# Mutating a minibinder against a bacterial methyltransferase

The target was a bacterial methylated-DNA--[protein]-cysteine S-methyltransferase.

Target sequence: MNQKLTFNRRCYRLLSQVPAGRVTTYKALAEALGTKAYRAVGRAMNQNPNPIQVPCHRVVNADGHLGGYAFGLERKQQLLEAEGLEIRSGKIQDFKSKLHPLV

Starting binder sequence: QRRRLPARERRRLVDRLVREVDDERGAFRAAKVIMALGDDEAFLRELREALERRGGEDARNAATLAEVFIRLARRQ

Structure prediction before any mutation:
């Protein structure tokens, strides 16, 4: 493929590494892309046209709180709970053990 | 229990979403509607079936999303 990847497509490619039952953070995505543009990562998540194939629901805040979701936090929590995560008061339990490193 | 779309309105919305699904904007719109109506199992089933008949990558992706919410709705 000879096309340049847009910033959003680069985000989605990295995010596709994160399996069900694991999460990453806006900070980790930004760092993997070589940037501190955390808001641009957030916008990429909000513009995701393929929410299951590109698992933007698995991107959370660095402290383990869910943060936002283009389709509402109720849906984000439902998806994460279906994948085996436990969430109490908007925060993933055992958060550090659920982090998936980006390469 | 959440309110469900009347059958005539459901069919019109399904037909519109299927007609529009074949580009990125239409795919995003379908995802928004699927998640907004994620508790309306009748809608989700009719949409998933229509998307499967439609075929194509965008339609299959949207059908997969609808199936996720069909399964989640059954757990209630």
């Amino acid at each position: 493929m000879n096309q340049k990847l847009t910033f959003n497509r680069r985000c989605y490619r990295l995010l596709s590494q994160v399996p069900a039952g694991r999460v990453t953070t806006y900070k980790a995505l930004a760092e993997a892309l070589g940037t501190k543009a955390y808001r641009a990562v957030g916008r990429a998540m909000n513009q995701n046209p393929n929410p299951i194939q590109v698992p933007c629901h698995r991107v959370v805040n660095a402290d383990g709180h869910l943060g936002g979701y283009a389709f509402g936090l109720e849906r984000k929590q439902q998806l994460l709970e279906a994948e085996g995560l436990e969430i109490r008061s908007g925060k993933i339990q055992d958060f550090k053990s659920k982090l998936h490193p980006l390469v | 229990q959440r309110r469900r779309l009347p059958a005539r309105e459901r069919r019109r919305l399904v037909d519109r979403l299927v007609r529009e699904v074949d580009d990125e904007r239409g795919a995003f719109r379908a995802a928004k509607v699927i998640m907004a109506l994620g508790d309306d199992e009748a809608f989700l089933r009719e949409l998933r079936e229509a998307l499967e008949r439609r075929g194509g990558e965008d339609a299959r992706n949207a059908a997969t999303l609808a199936e996720v919410f069909i399964r989640l709705a059954r757990r209630q």

All structures and changes in binding described here were predicted by computer, and none was measured in an experiment.

Round 1. Alanine went in place of Val33, a residue in the binder's second helix with no steady target contact. The variant scored below its parent, the starting design, and was dropped. It could not be placed confidently on the target, perhaps because valine helped support the binder's own fold.

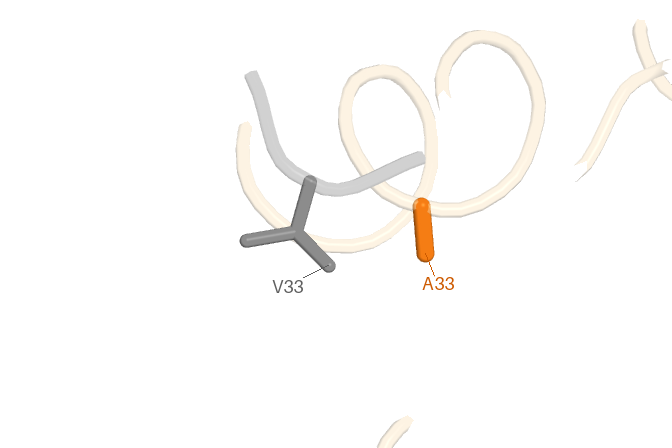
Alanine in place of Val33, with the old side chain gray and the new one orange; target residues, otherwise blue, are too distant to appear. In every panel, a dashed line is a polar contact in that particular model; some don't hold up in repeat predictions, and the text doesn't count them.

Round 2. Alanine replaced Gly38, a binder loop residue that only grazed the target's Arg75. This design was predicted to bind more tightly and became the parent. The added methyl group rested against that arginine and may also have steadied the loop.

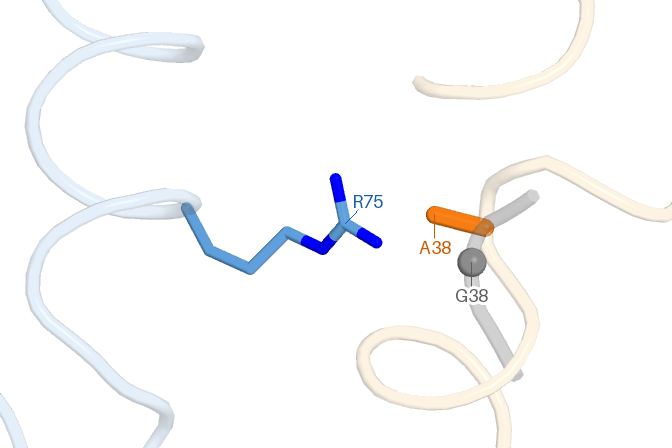
Alanine in place of Gly38, beside target Arg75.

Round 3. In the binder's fourth helix, tyrosines replaced Val68, which touched target Ile52, and Phe69, which touched target Arg75, Gln78 and Leu79. The pair scored far below the parent. Position 68 now reached target Leu79, but position 69 made only glancing contacts, and binder Asn61 lost its hydrogen bonds to target Asn50 and Gln53. The added bulk may have unseated the helix.

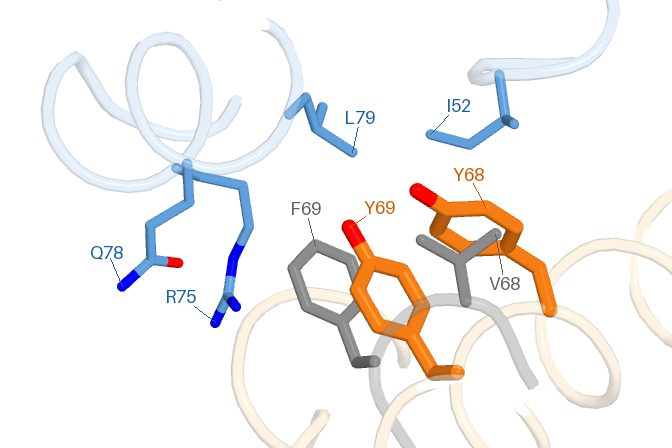
Tyrosines in place of Val68 and Phe69, with target Ile52, Arg75, Gln78 and Leu79.

Round 4. Tryptophan was tried in place of the binder's Phe69, against target Arg75, Gln78 and Leu79. The mutation was predicted to be helpful and was kept. Its partners stayed the same, so the broader ring probably covered their nonpolar portions more fully.

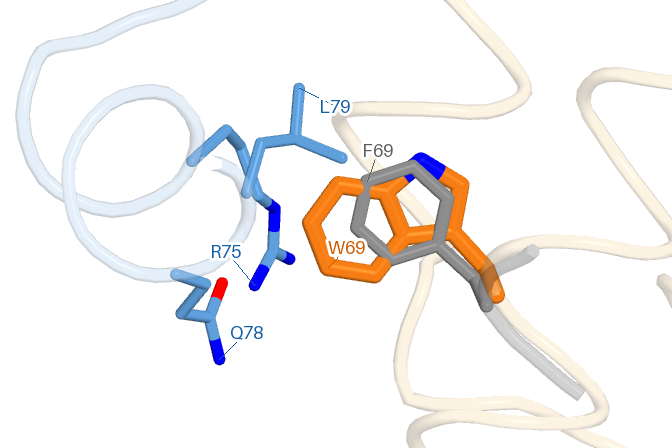
Tryptophan in place of Phe69, with target Arg75, Gln78 and Leu79.

Round 5. The binder received phenylalanine in place of Lys32, which lay against target Phe71, and aspartate in place of Leu65, which touched target Pro51 and Ile52. Predicted binding was much weaker than the parent's. Phe32 still met Phe71, but binder Phe28 and Ala31 lost it, and Asp65 retained only Ile52. Putting a charge on a nonpolar patch was a likely cost, though neither mutation was tested alone.

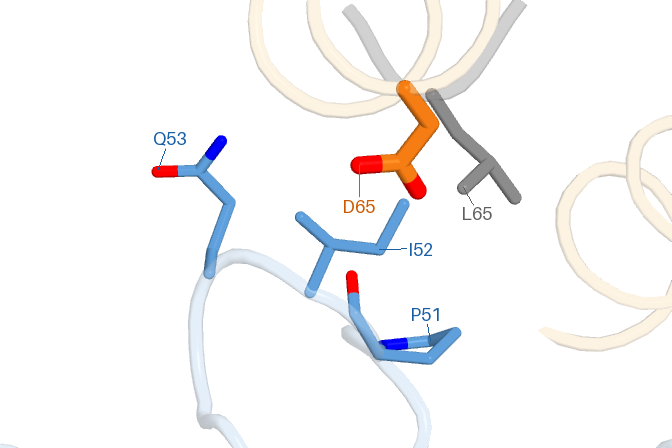
Aspartate in place of Leu65, near target Pro51, Ile52 and Gln53.

Round 6. Isoleucine replaced Lys32, beside target Phe71, and tryptophan replaced the binder's own Arg75, a fourth-helix residue with no steady target contact. Together they were predicted to be very harmful. Ile32 still touched Phe71 and Trp75 found no lasting partner, so the contacts left the drop unexplained.

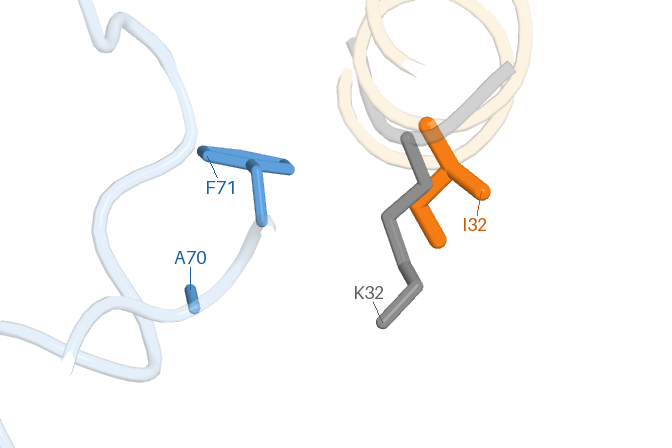
Isoleucine in place of Lys32, with target Ala70 and Phe71.

Round 7. Serine went in place of Ala31, where the binder's second helix met target Pro51 and Phe71. It scored below the parent. Serine kept both contacts and added a hydrogen bond to the backbone of target Pro49, which perhaps failed to repay the cost of taking a hydroxyl out of water.

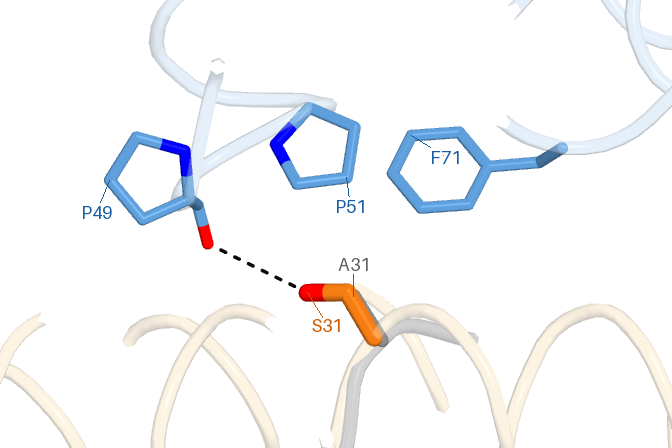
Serine in place of Ala31, among target Pro49, Pro51 and Phe71.

Round 8. Leucine replaced binder Ala27, which brushed target Pro49, and valine replaced Ala31, against target Pro51 and Phe71. The variant was predicted to bind much more weakly. Both positions kept their neighbors, but binder Phe28 lost target Gln47, and binder Asn61 lost its hydrogen bond to target Asn50. The larger side chains may have wedged the surfaces apart.

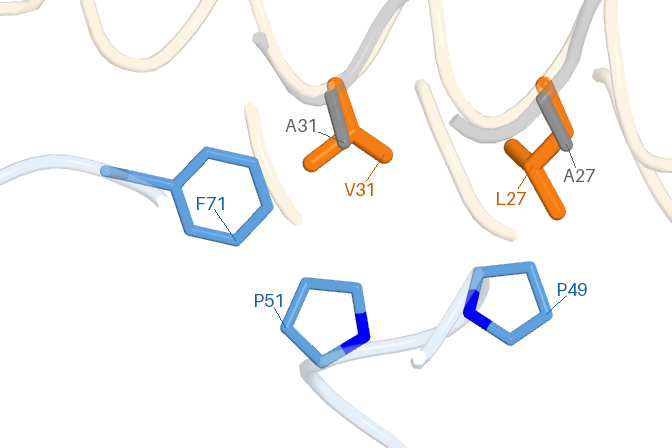
Leucine and valine in place of Ala27 and Ala31, with target Pro49, Pro51 and Phe71.

Round 9. Tyrosine alone went in place of binder Ala27, at the edge of target Pro49. It scored far below the parent. No reliable binding arrangement emerged, suggesting that this lightly contacting position had little room for a ring.

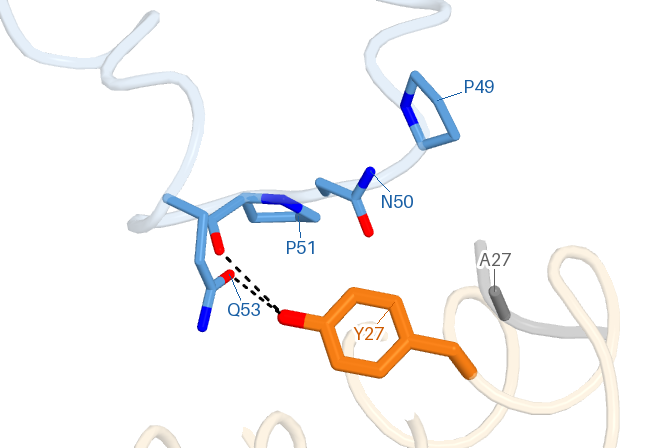
Tyrosine in place of Ala27, near target Pro49, Asn50, Pro51 and Gln53.

Round 10. Isoleucine replaced Leu72, which touched target Ala82 from the binder's fourth helix. The swap was predicted to be harmless but no real gain, so the parent stayed. Isoleucine made the same contact, consistent with its similar size and greasiness.

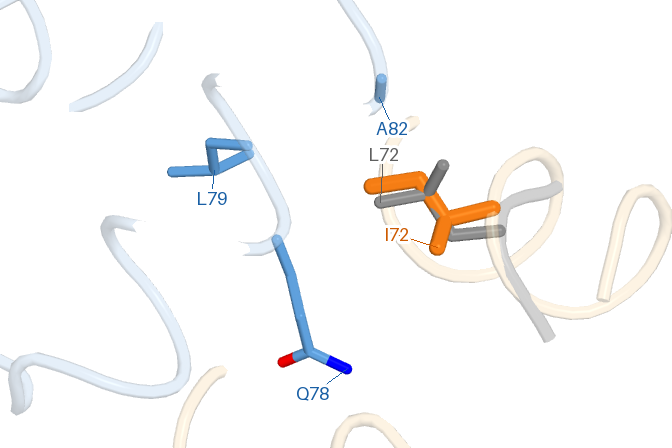
Isoleucine in place of Leu72, with target Gln78, Leu79 and Ala82.

Round 11. Lysine replaced the binder's loop residue Asp39, which formed a salt bridge with target Arg75, and leucine replaced Asn61, which hydrogen-bonded to target Asn50 and Gln53. The combination was predicted to be very harmful. The complex could not be modelled with confidence. Reversing the charge beside an arginine, removing the hydrogen-bonding amide, or both could have been responsible.

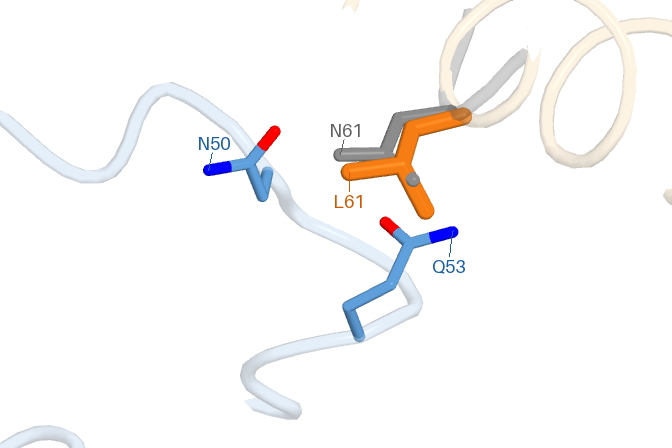
Leucine in place of Asn61, overlaid on the parent's pose beside target Asn50 and Gln53.

Round 12. In the binder's second helix, aspartate replaced Glu24, next to target Pro49, and phenylalanine replaced Met35, nestled among target Pro51, Tyr69, Phe71 and Arg75. The design scored above the parent, and both mutations were carried forward. Asp24 still touched Pro49. Phe35 kept methionine's contacts, including a backbone hydrogen bond to target Arg75, and added target Leu79, although binder Ala38 slipped off the arginine. Fuller packing by the ring was a plausible reason, but the two effects were not separated.

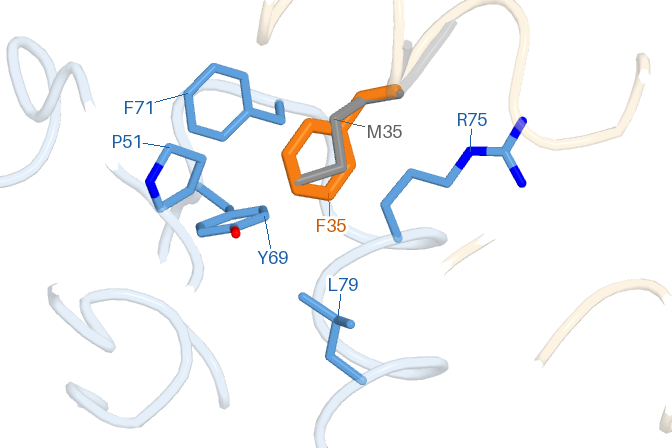
Phenylalanine in place of Met35, among target Pro51, Tyr69, Phe71, Arg75 and Leu79.

Round 13. Glutamine replaced binder Phe28, which spanned target Asn46 through Pro49 plus Ala70 and Phe71, and isoleucine replaced Asn61, which touched target Asn50 and Gln53. Much weaker binding was predicted, and the binder's placement became uncertain. Losing either a broad aromatic contact or a polar anchor might have caused this.

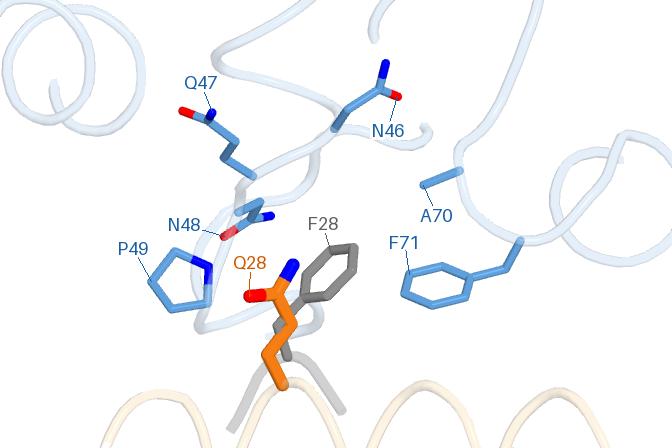
Glutamine in place of Phe28, with target Asn46 through Pro49, Ala70 and Phe71.

Round 14. Leucine alone went in place of binder Asn61, which hydrogen-bonded to target Asn50 and leaned on Gln53. The variant scored far below the parent and had no dependable position on the target. Leucine is close to asparagine in size but lacks its amide, so polar chemistry probably mattered here.

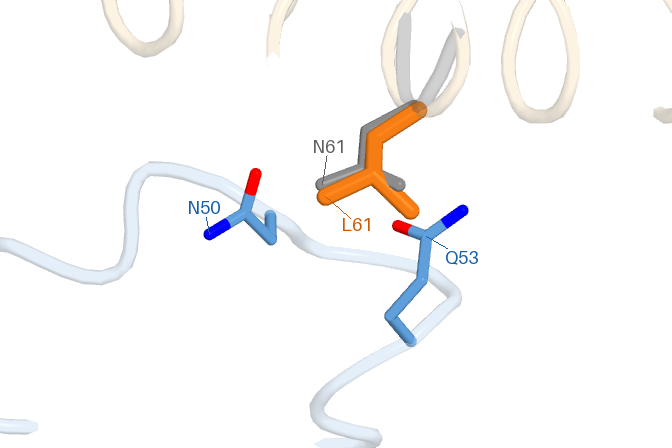
Leucine in place of Asn61, superimposed on the parent's pose near target Asn50 and Gln53.

Round 15. Tryptophan replaced binder Asp24, beside target Pro49, and tyrosine replaced Ala31, against target Pro51 and Phe71. This pair was predicted to bind far more weakly than the parent. Trp24 reached target Gln47 and Tyr31 hydrogen-bonded to the Pro49 backbone, but binder Phe28 lost target Gln47, Asn48 and Pro49. The new rings seemed to crowd out an existing one.

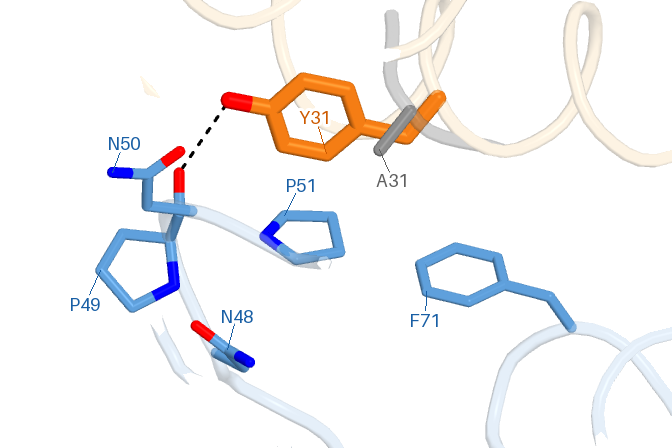
Tyrosine in place of Ala31, with target Asn48 through Pro51 and Phe71.

Round 16. Tryptophan replaced binder Phe35, in the pocket around target Tyr69 and Phe71, and threonine replaced Asn61, beside target Asn50 and Gln53. The mutations were predicted to be very harmful, and no trustworthy complex formed in the model. Tryptophan may have overfilled the pocket, or threonine may have been too short to reach asparagine's partners.

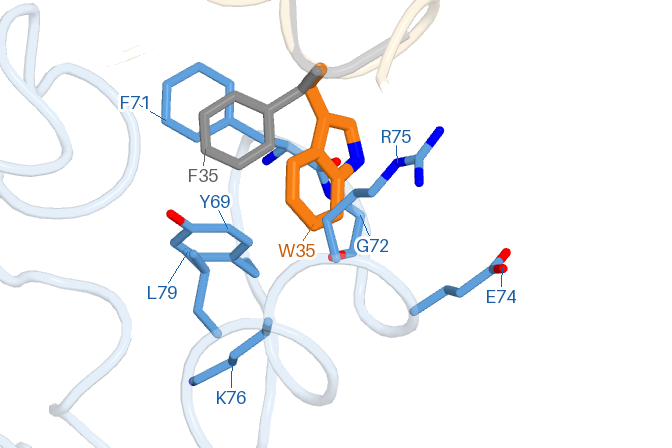
Tryptophan in place of Phe35, overlaid on the parent's pose among target residues including Tyr69, Phe71, Arg75 and Leu79.

Round 17. Alanine replaced binder Asn61, next to target Asn50 and Gln53, while phenylalanine returned in place of Trp69, against target Arg75, Gln78 and Leu79. The result scored far below the parent. Phe69 kept those partners, but the binder shifted, with Ala61 now touching target Ile52 and Gln53. Undoing round 4 and removing the amide probably both contributed.

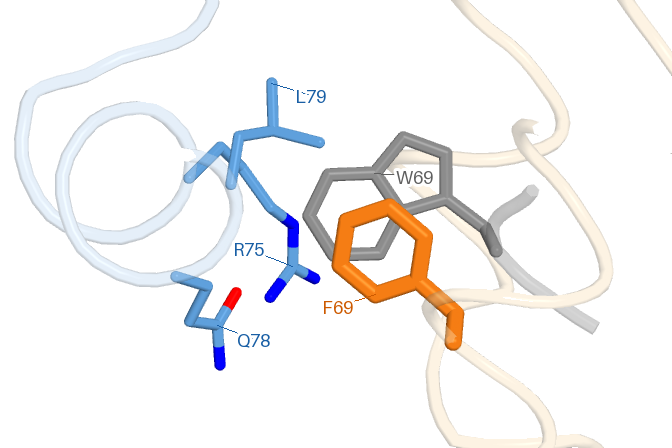
Phenylalanine in place of Trp69, with target Arg75, Gln78 and Leu79.

Round 18. In the binder's fourth helix, glutamine replaced Asp58, which scarcely reached target Asn50, and isoleucine replaced Leu72, against target Ala82. Tighter binding was predicted, and both were kept. Gln58 formed a hydrogen bond to Asn50 as binder Asn61 lost its own, while Ile72 stayed on Ala82. Since isoleucine alone made little difference to an earlier parent, the longer reach of glutamine was the likelier cause.

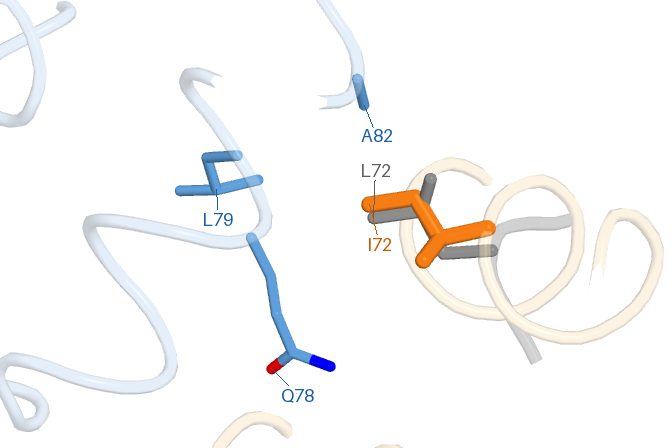
Isoleucine in place of Leu72, beside target Gln78, Leu79 and Ala82.

The round 18 design was the best overall and scored far above the start, with a confidently predicted interface. Its new residues were Asp24, Phe35, Ala38, Gln58, Trp69 and Ile72.

Final binder sequence: QRRRLPARERRRLVDRLVREVDDDRGAFRAAKVIFALADDEAFLRELREALERRGGEQARNAATLAEVWIRIARRQ

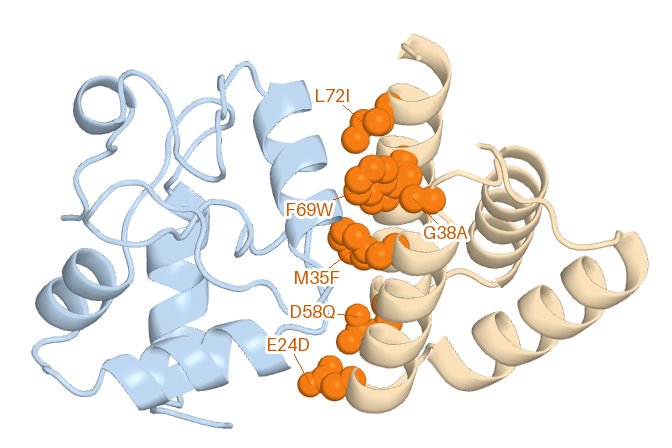
The final complex, with the target pale blue, the binder pale orange and side chains changed from the start as orange spheres.

The predictions favored a binder built around aromatic contacts: Phe28 across target Gln47 to Pro49 and Phe71, Phe35 among target Pro51, Tyr69, Phe71, Arg75 and Leu79, and Trp69 along target Arg75, Gln78 and Leu79. Aliphatic side chains completed that surface, with binder Leu65 and Val68 on target Ile52, and either leucine or isoleucine at position 72. Alanine was the preferred residue among those tried at binder positions 27, 31 and 38.

The favored polar contacts were binder amides at 58 and 61, facing target Asn50 and Gln53. The best design also retained Asp39 opposite target Arg75, Lys32 on target Phe71, and its own Arg75, now hydrogen-bonded to the backbone of target Ala82, though none of these three was changed alone. The clearest things to avoid, according to the predictions, were leucine at binder position 61, a large ring at 27, a hydroxyl at 31 and trimming Val33. Paired mutations also cautioned against bulk at 31, a charge at 65 and tyrosines at 68 and 69.